The target, a bacterial AraC family transcriptional regulator: MSAELLIAERFALDDLSFVEMVVWQLEAPVAGCEHALKYRLAYVIEGRCVVRYDNEAGKGDHRHIGGREMQYTFRSLDALQIDFWSDVSEREARK

The starting binder, a nanobody: QVQLVESGGGLVQPGRSLRLSCAASGYGGRIYVMAWYRQAPGKQRELVASITIFGATDYADSVKGRFTISRDNGKNTVYLQMNSLKPEDTAVYYCNVFASNYWGQGTQVTVSS

The site was mainly a helical stretch of the target from Asp78 to Ala93, bordered by strand residues Phe11 to Leu13 and by loop residue Arg75. In the starting binder, CDR1 lay against target Leu13 and Trp85, CDR2 reached from Phe11 across the helix to Arg75, and CDR3 met Ser86 and Glu90. Numbering here is sequential along each chain and follows no antibody scheme. All structures and binding effects were computed, and none was measured. Each round mutated the best design so far, called the reference.

The first round combined Phe54Trp and Thr57Lys in CDR2, and this form was predicted to perform far worse than the reference. Binder Phe54 had rested against target Phe11 and Trp85, while Thr57 had only grazed Asp78. The variant could not be placed reliably. The larger indole may have crowded the aromatic patch, but its effect could not be separated from that of the lysine.

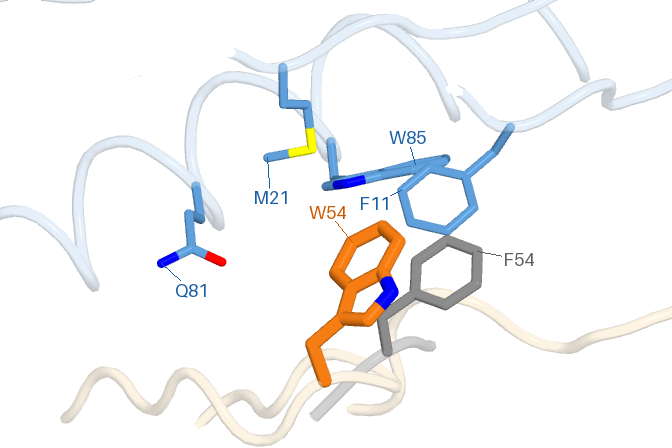
Phe54Trp beside target Phe11, Met21, Gln81 and Trp85, with the old side chain gray, the new one orange and target residues blue. In every panel, a dashed line is a polar contact in that particular model; the text follows the consensus of the predictions, so the two can differ.

Given Ile51Met, also in CDR2, binding was expected to stay about the same. Both side chains only brushed target Ile82, so exchanging a branched hydrophobic residue for a flexible one apparently offered the target nothing new. The reference kept isoleucine.

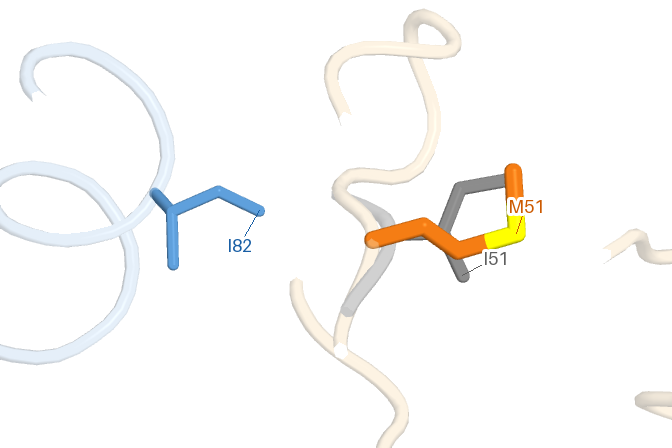
Ile51Met near target Ile82.

Ala56Val, placed in the reference, appeared favorable to predicted binding. The CDR2 alanine had touched target Gln81, and valine kept that contact while extending to Asp78, about one helical turn away. Its extra methyl groups probably filled spare room along the helix. Elsewhere, binder Tyr32 gained a hydrogen bond to target Glu92. This design became the reference.

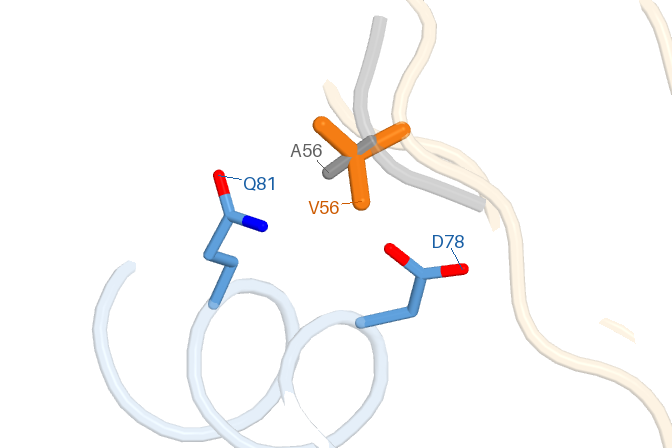
Ala56Val with target Asp78 and Gln81.

For Tyr32His in CDR1, the computed change in binding was a large decrease. The tyrosine had lain against target Leu13, Trp85, Ser89 and Glu92, bridging strand and helix, and had hydrogen-bonded to Glu92. With histidine, no dependable binding arrangement emerged. Its smaller, more polar ring probably could not span the same surface.

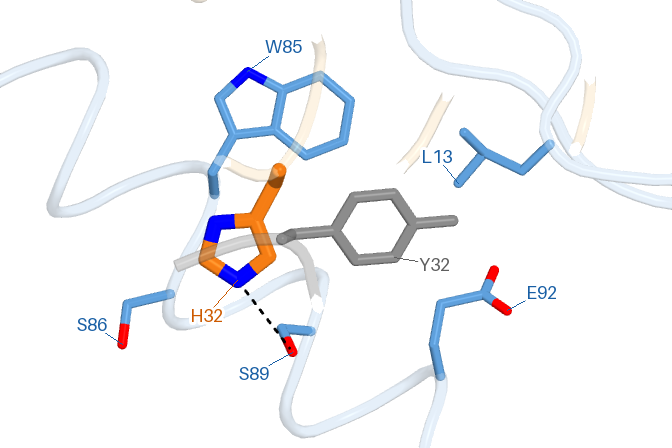
Tyr32His among target Leu13, Trp85, Ser89 and Glu92.

The Ile51Phe form was predicted to perform worse than the reference. Like isoleucine, phenylalanine made only glancing contact with target Ile82, and binder Arg30 even gained a salt bridge to target Glu92. The contacts did not explain the decline, and the mutation was dropped.

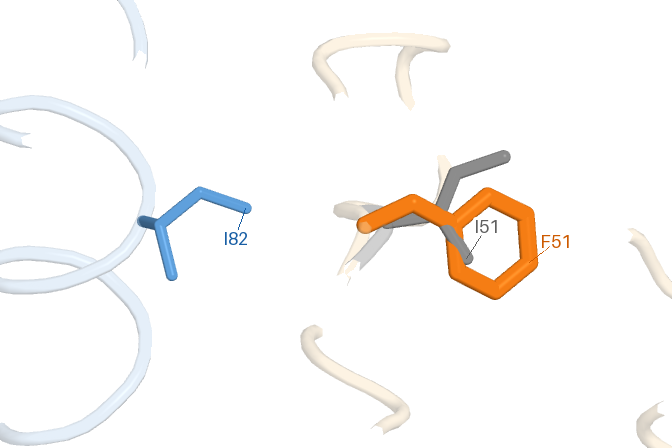
Ile51Phe near target Ile82.

Given Ala99Tyr in CDR3, expected binding was greatly diminished. The alanine had sat against target Ser89 and Glu90, whereas the tyrosine variant had no trustworthy placement. A spot that suited a methyl group may have had trouble accommodating a phenol ring so close to the helix.

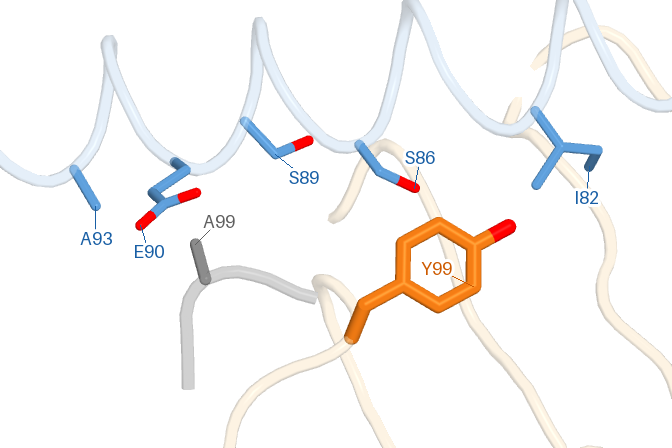
Ala99Tyr, laid onto the earlier design's pose, with target Ser86, Ser89, Glu90 and Ala93.

Tyr32Gln appeared strongly unfavorable to modelled binding. No reliable complex was obtained, leaving nothing to compare with the tyrosine's contacts at target Leu13, Trp85, Ser89 and Glu92. Glutamine can donate a hydrogen bond but has no aromatic face. Together with the histidine result, this suggested that hydrogen-bonding ability could not replace the broad packing surface of tyrosine.

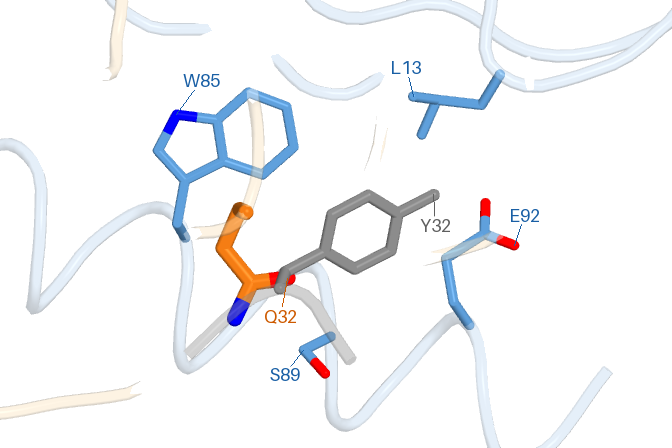
Tyr32Gln among target Leu13, Trp85, Ser89 and Glu92.

For Val56Ser together with Asp58Val, the prediction was a steep fall in binding. Binder Ser56 hydrogen-bonded to target Gln81 but gave up valine's packing against Asp78 and Gln81. Binder Val58 still touched target Ala79 and added Asp78, but the salt bridge to Arg75 was gone. The new contacts were probably poor compensation for a charge pair and a snug nonpolar fit, though neither mutation was isolated.

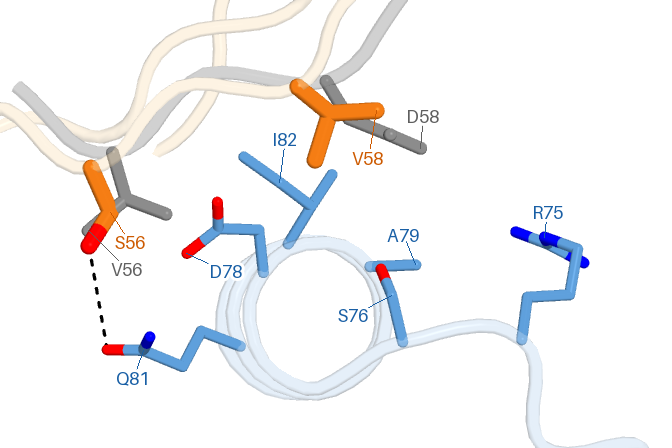
Val56Ser and Asp58Val with target Arg75, Asp78, Ala79 and Gln81.

The form carrying Asp58Gly and Phe98Leu was predicted to bind less well than the reference. Glycine lost the salt bridge to target Arg75 and the packing against Ala79, and merely skimmed Ile82. In CDR3, leucine traded phenylalanine's contact with target Ser86 for a backbone hydrogen bond to Ser89. The bond from binder Tyr32 to target Glu92 also disappeared. Both designs lacking Asp58 had now declined, which hinted that its charge mattered, although each carried another mutation.

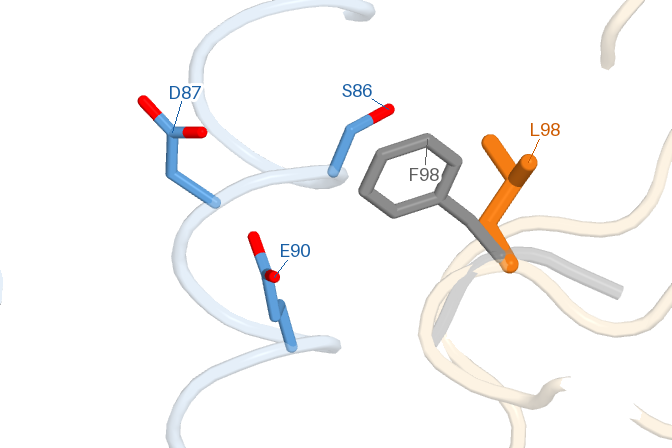
Phe98Leu with target Ser86, Asp87 and Glu90.

With Arg30Ala in CDR1, binding was expected to be much weaker. The arginine had hydrogen-bonded to the backbone of target Leu13, and without it the binder's position became uncertain. A long side chain tipped with hydrogen-bond donors can reach exposed backbone on a strand, so alanine may have removed a tether at this edge of the site. The reference still carried only Ala56Val.

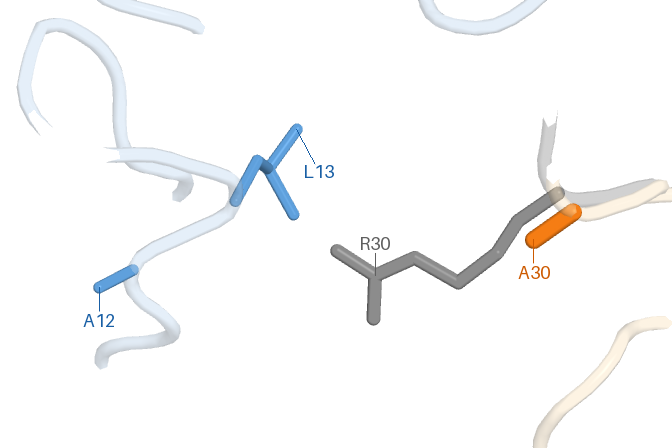
Arg30Ala, laid onto the earlier design's pose, with target Ala12 and Leu13.

Phe54Leu and Val97Gly, introduced together, appeared favorable to computed binding. Leucine preserved the packing against target Phe11 and Trp85, and neighboring binder Ile53 now met Trp85 too. In CDR3, Val97 had made no consistent target contact, while glycine lightly touched Ser89. The gain came despite losing the hydrogen bond from binder Tyr32 to target Glu92 and the packing of binder Ala99 against Glu90. The smaller residues may have let the loops settle differently, but neither could be credited alone. Both joined Val56 in the reference.

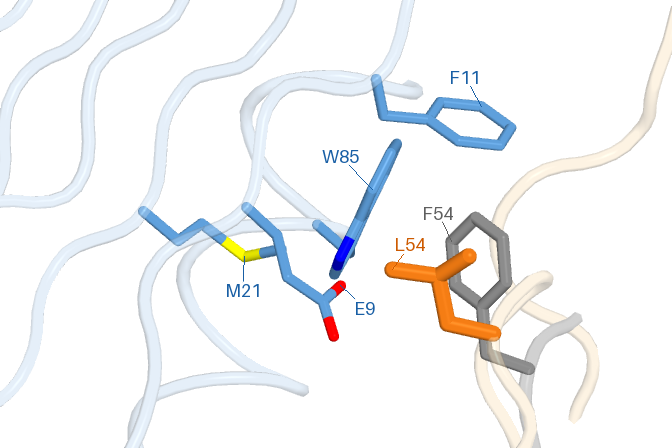
Phe54Leu with target Glu9, Phe11, Met21 and Trp85.

For Ile31Pro combined with Leu54Phe, the modelled change in binding was a large loss. Binder Ile31 had no persistent target contact, Leu54 had lain against target Phe11 and Trp85, and the variant yielded no convincing complex. Because phenylalanine had been accommodated at position 54 earlier, distortion of CDR1 by proline was a plausible cause. The reversion could also have contributed.

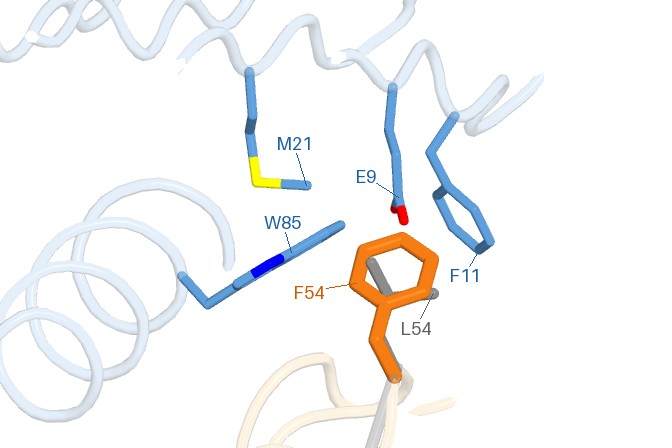
Leu54Phe, laid onto the earlier design's pose, with target Glu9, Phe11, Met21 and Trp85.

The Tyr32Pro form was predicted to fare far worse than the reference. Even without its hydrogen bond, the tyrosine had still covered target Leu13, Trp85, Ser89 and Glu92. The proline variant could not be positioned with confidence. Like the other replacements here, it probably forfeited that packing, and it may also have strained the loop backbone.

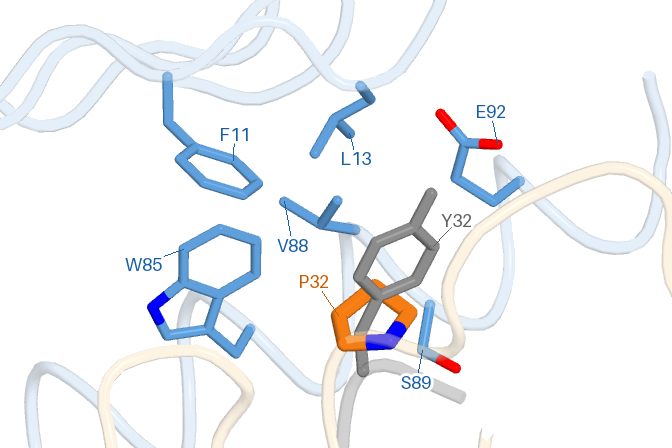
Tyr32Pro among target Leu13, Trp85, Ser89 and Glu92.

Given Ser50Trp in CDR2, expected binding dropped sharply. The small serine had fitted against target Ile82, and with tryptophan no clear docking arrangement remained. A hydrophobic partner might seem to invite a hydrophobic residue, but there was probably too little room here for an indole.

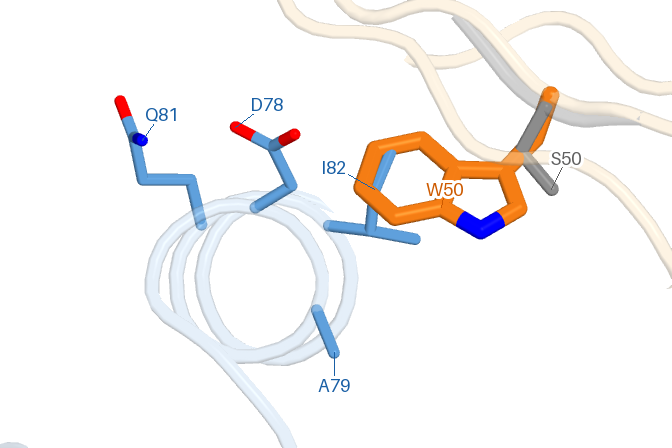
Ser50Trp, laid onto the earlier design's pose, with target Asp78, Ala79, Gln81 and Ile82.

Gly97Asp appeared highly unfavorable to predicted binding. Glycine's faint contact with target Ser89 disappeared, and aspartate found no lasting partner on the target. So small a contact change did not account for the outcome. The charge may have been poorly accommodated at the base of CDR3, where valine and glycine had both been tolerated.

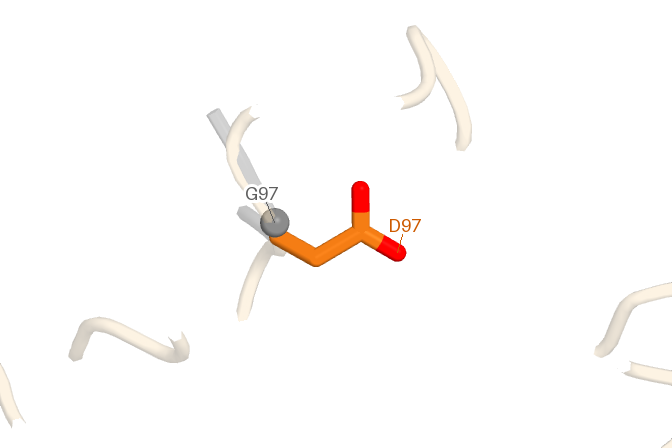
Gly97Asp, with no target residue close enough to be drawn.

For Arg30Ile, the computed effect on binding was a large decrease. In this reference the arginine lay against target Phe11 and hydrogen-bonded to the backbone of Ala12 and Leu13, whereas isoleucine did not consistently engage the target. Nonpolar bulk thus rescued nothing that alanine had lacked, suggesting that the position needed arginine's reach and donor groups.

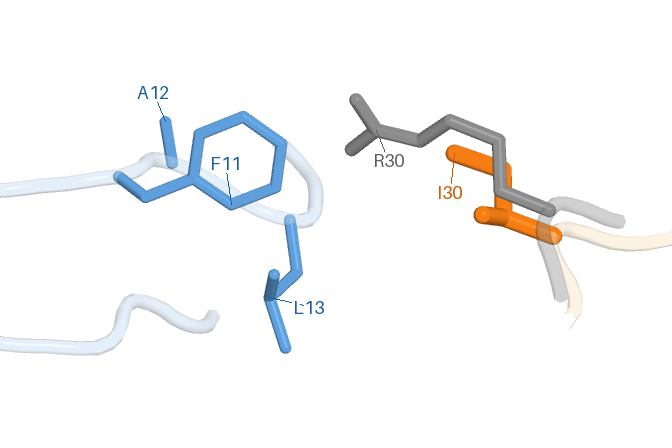
Arg30Ile with target Phe11, Ala12 and Leu13.

The Phe98Pro form was predicted to perform better than the reference. Phenylalanine had leaned on target Ser86, while proline met Ala93 and made a backbone hydrogen bond to Ser89. CDR1 also gained contacts, with binder Tyr27 reaching target Ala93 and binder Val33 reaching Ser86 and Ser89. The compact, rigid residue may have shaped CDR3 so that both loops could approach the helix. Leucine had also bonded to Ser89 in a double mutant that declined, so such a bond was no guarantee of improvement. Pro98 was carried forward.

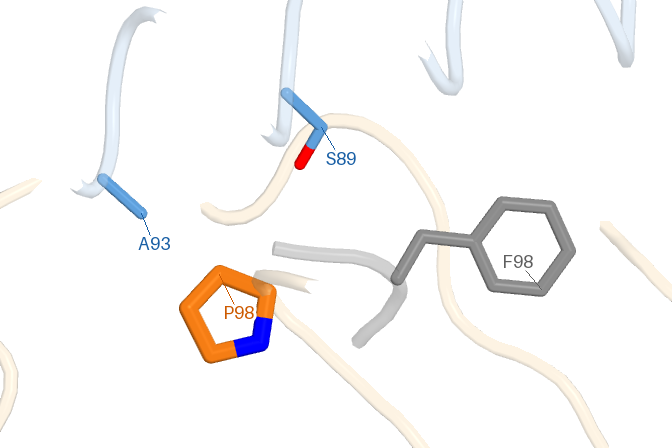
Phe98Pro, with the old binder laid onto the new pose, beside target Ser89 and Ala93.

Given Ala99Tyr in this newer reference, binding was expected to weaken. Alanine had touched target Glu90, and tyrosine spread over Ser89, Glu90 and Ala93, while binder Pro98 picked up Ser86. However, binder Tyr27 and Val33 lost the contacts they had just gained. The ring may have won its own packing by holding CDR1 away from the helix. The penalty was milder than in the earlier background, but alanine stayed.

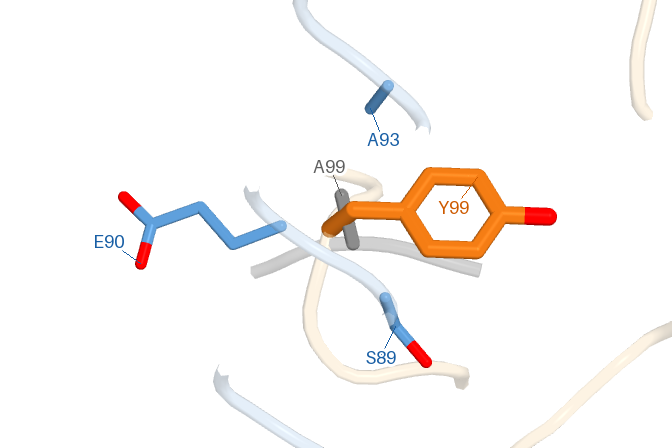
Ala99Tyr with target Ser89, Glu90 and Ala93.

The best design overall carried Phe54Leu, Ala56Val, Val97Gly and Phe98Pro. It was predicted to bind far better than the starting nanobody, with a confidently modelled interface.

Its sequence: QVQLVESGGGLVQPGRSLRLSCAASGYGGRIYVMAWYRQAPGKQRELVASITILGVTDYADSVKGRFTISRDNGKNTVYLQMNSLKPEDTAVYYCNGPASNYWGQGTQVTVSS

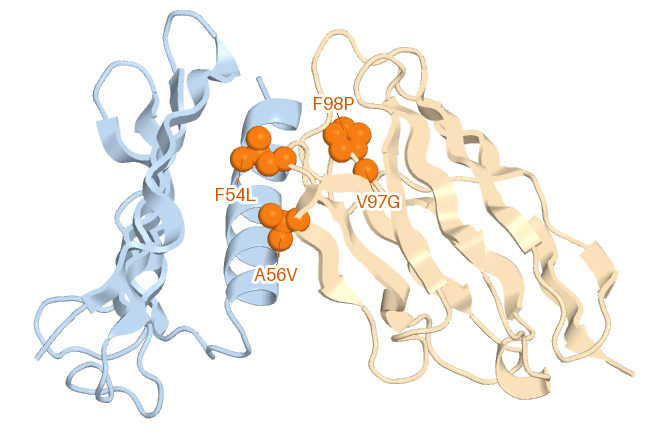
The whole final complex, with the target pale blue, the binder pale orange and the side chains that differ from the start as orange spheres.

Taken together, the predictions favored a binder that surrounded target Trp85 and the adjacent strand with nonpolar surface. Binder Tyr32 supplied a broad aromatic face that histidine, glutamine and proline could not replace, supported by aliphatic Val33, Ile53 and Leu54. Along the helix, valine suited binder position 56 better than alanine. Polar contacts framed this core: binder Arg30 bonded to the target's strand backbone, Asp58 paired with target Arg75, and Ser100, which was never varied, bonded to target Glu90.

Where the binder approached the helix closely, the predictions favored compact residues, namely serine at 50, proline at 98 and alanine at 99, with glycine at 97 adopted alongside Leu54. They argued against large aromatics at binder positions 50, 51 and 99, aspartate at 97 and nonpolar replacements for Arg30. Less certainly, since these came in pairs of mutations, they also argued against proline at 31, tryptophan at 54 and removal of the charge at 58.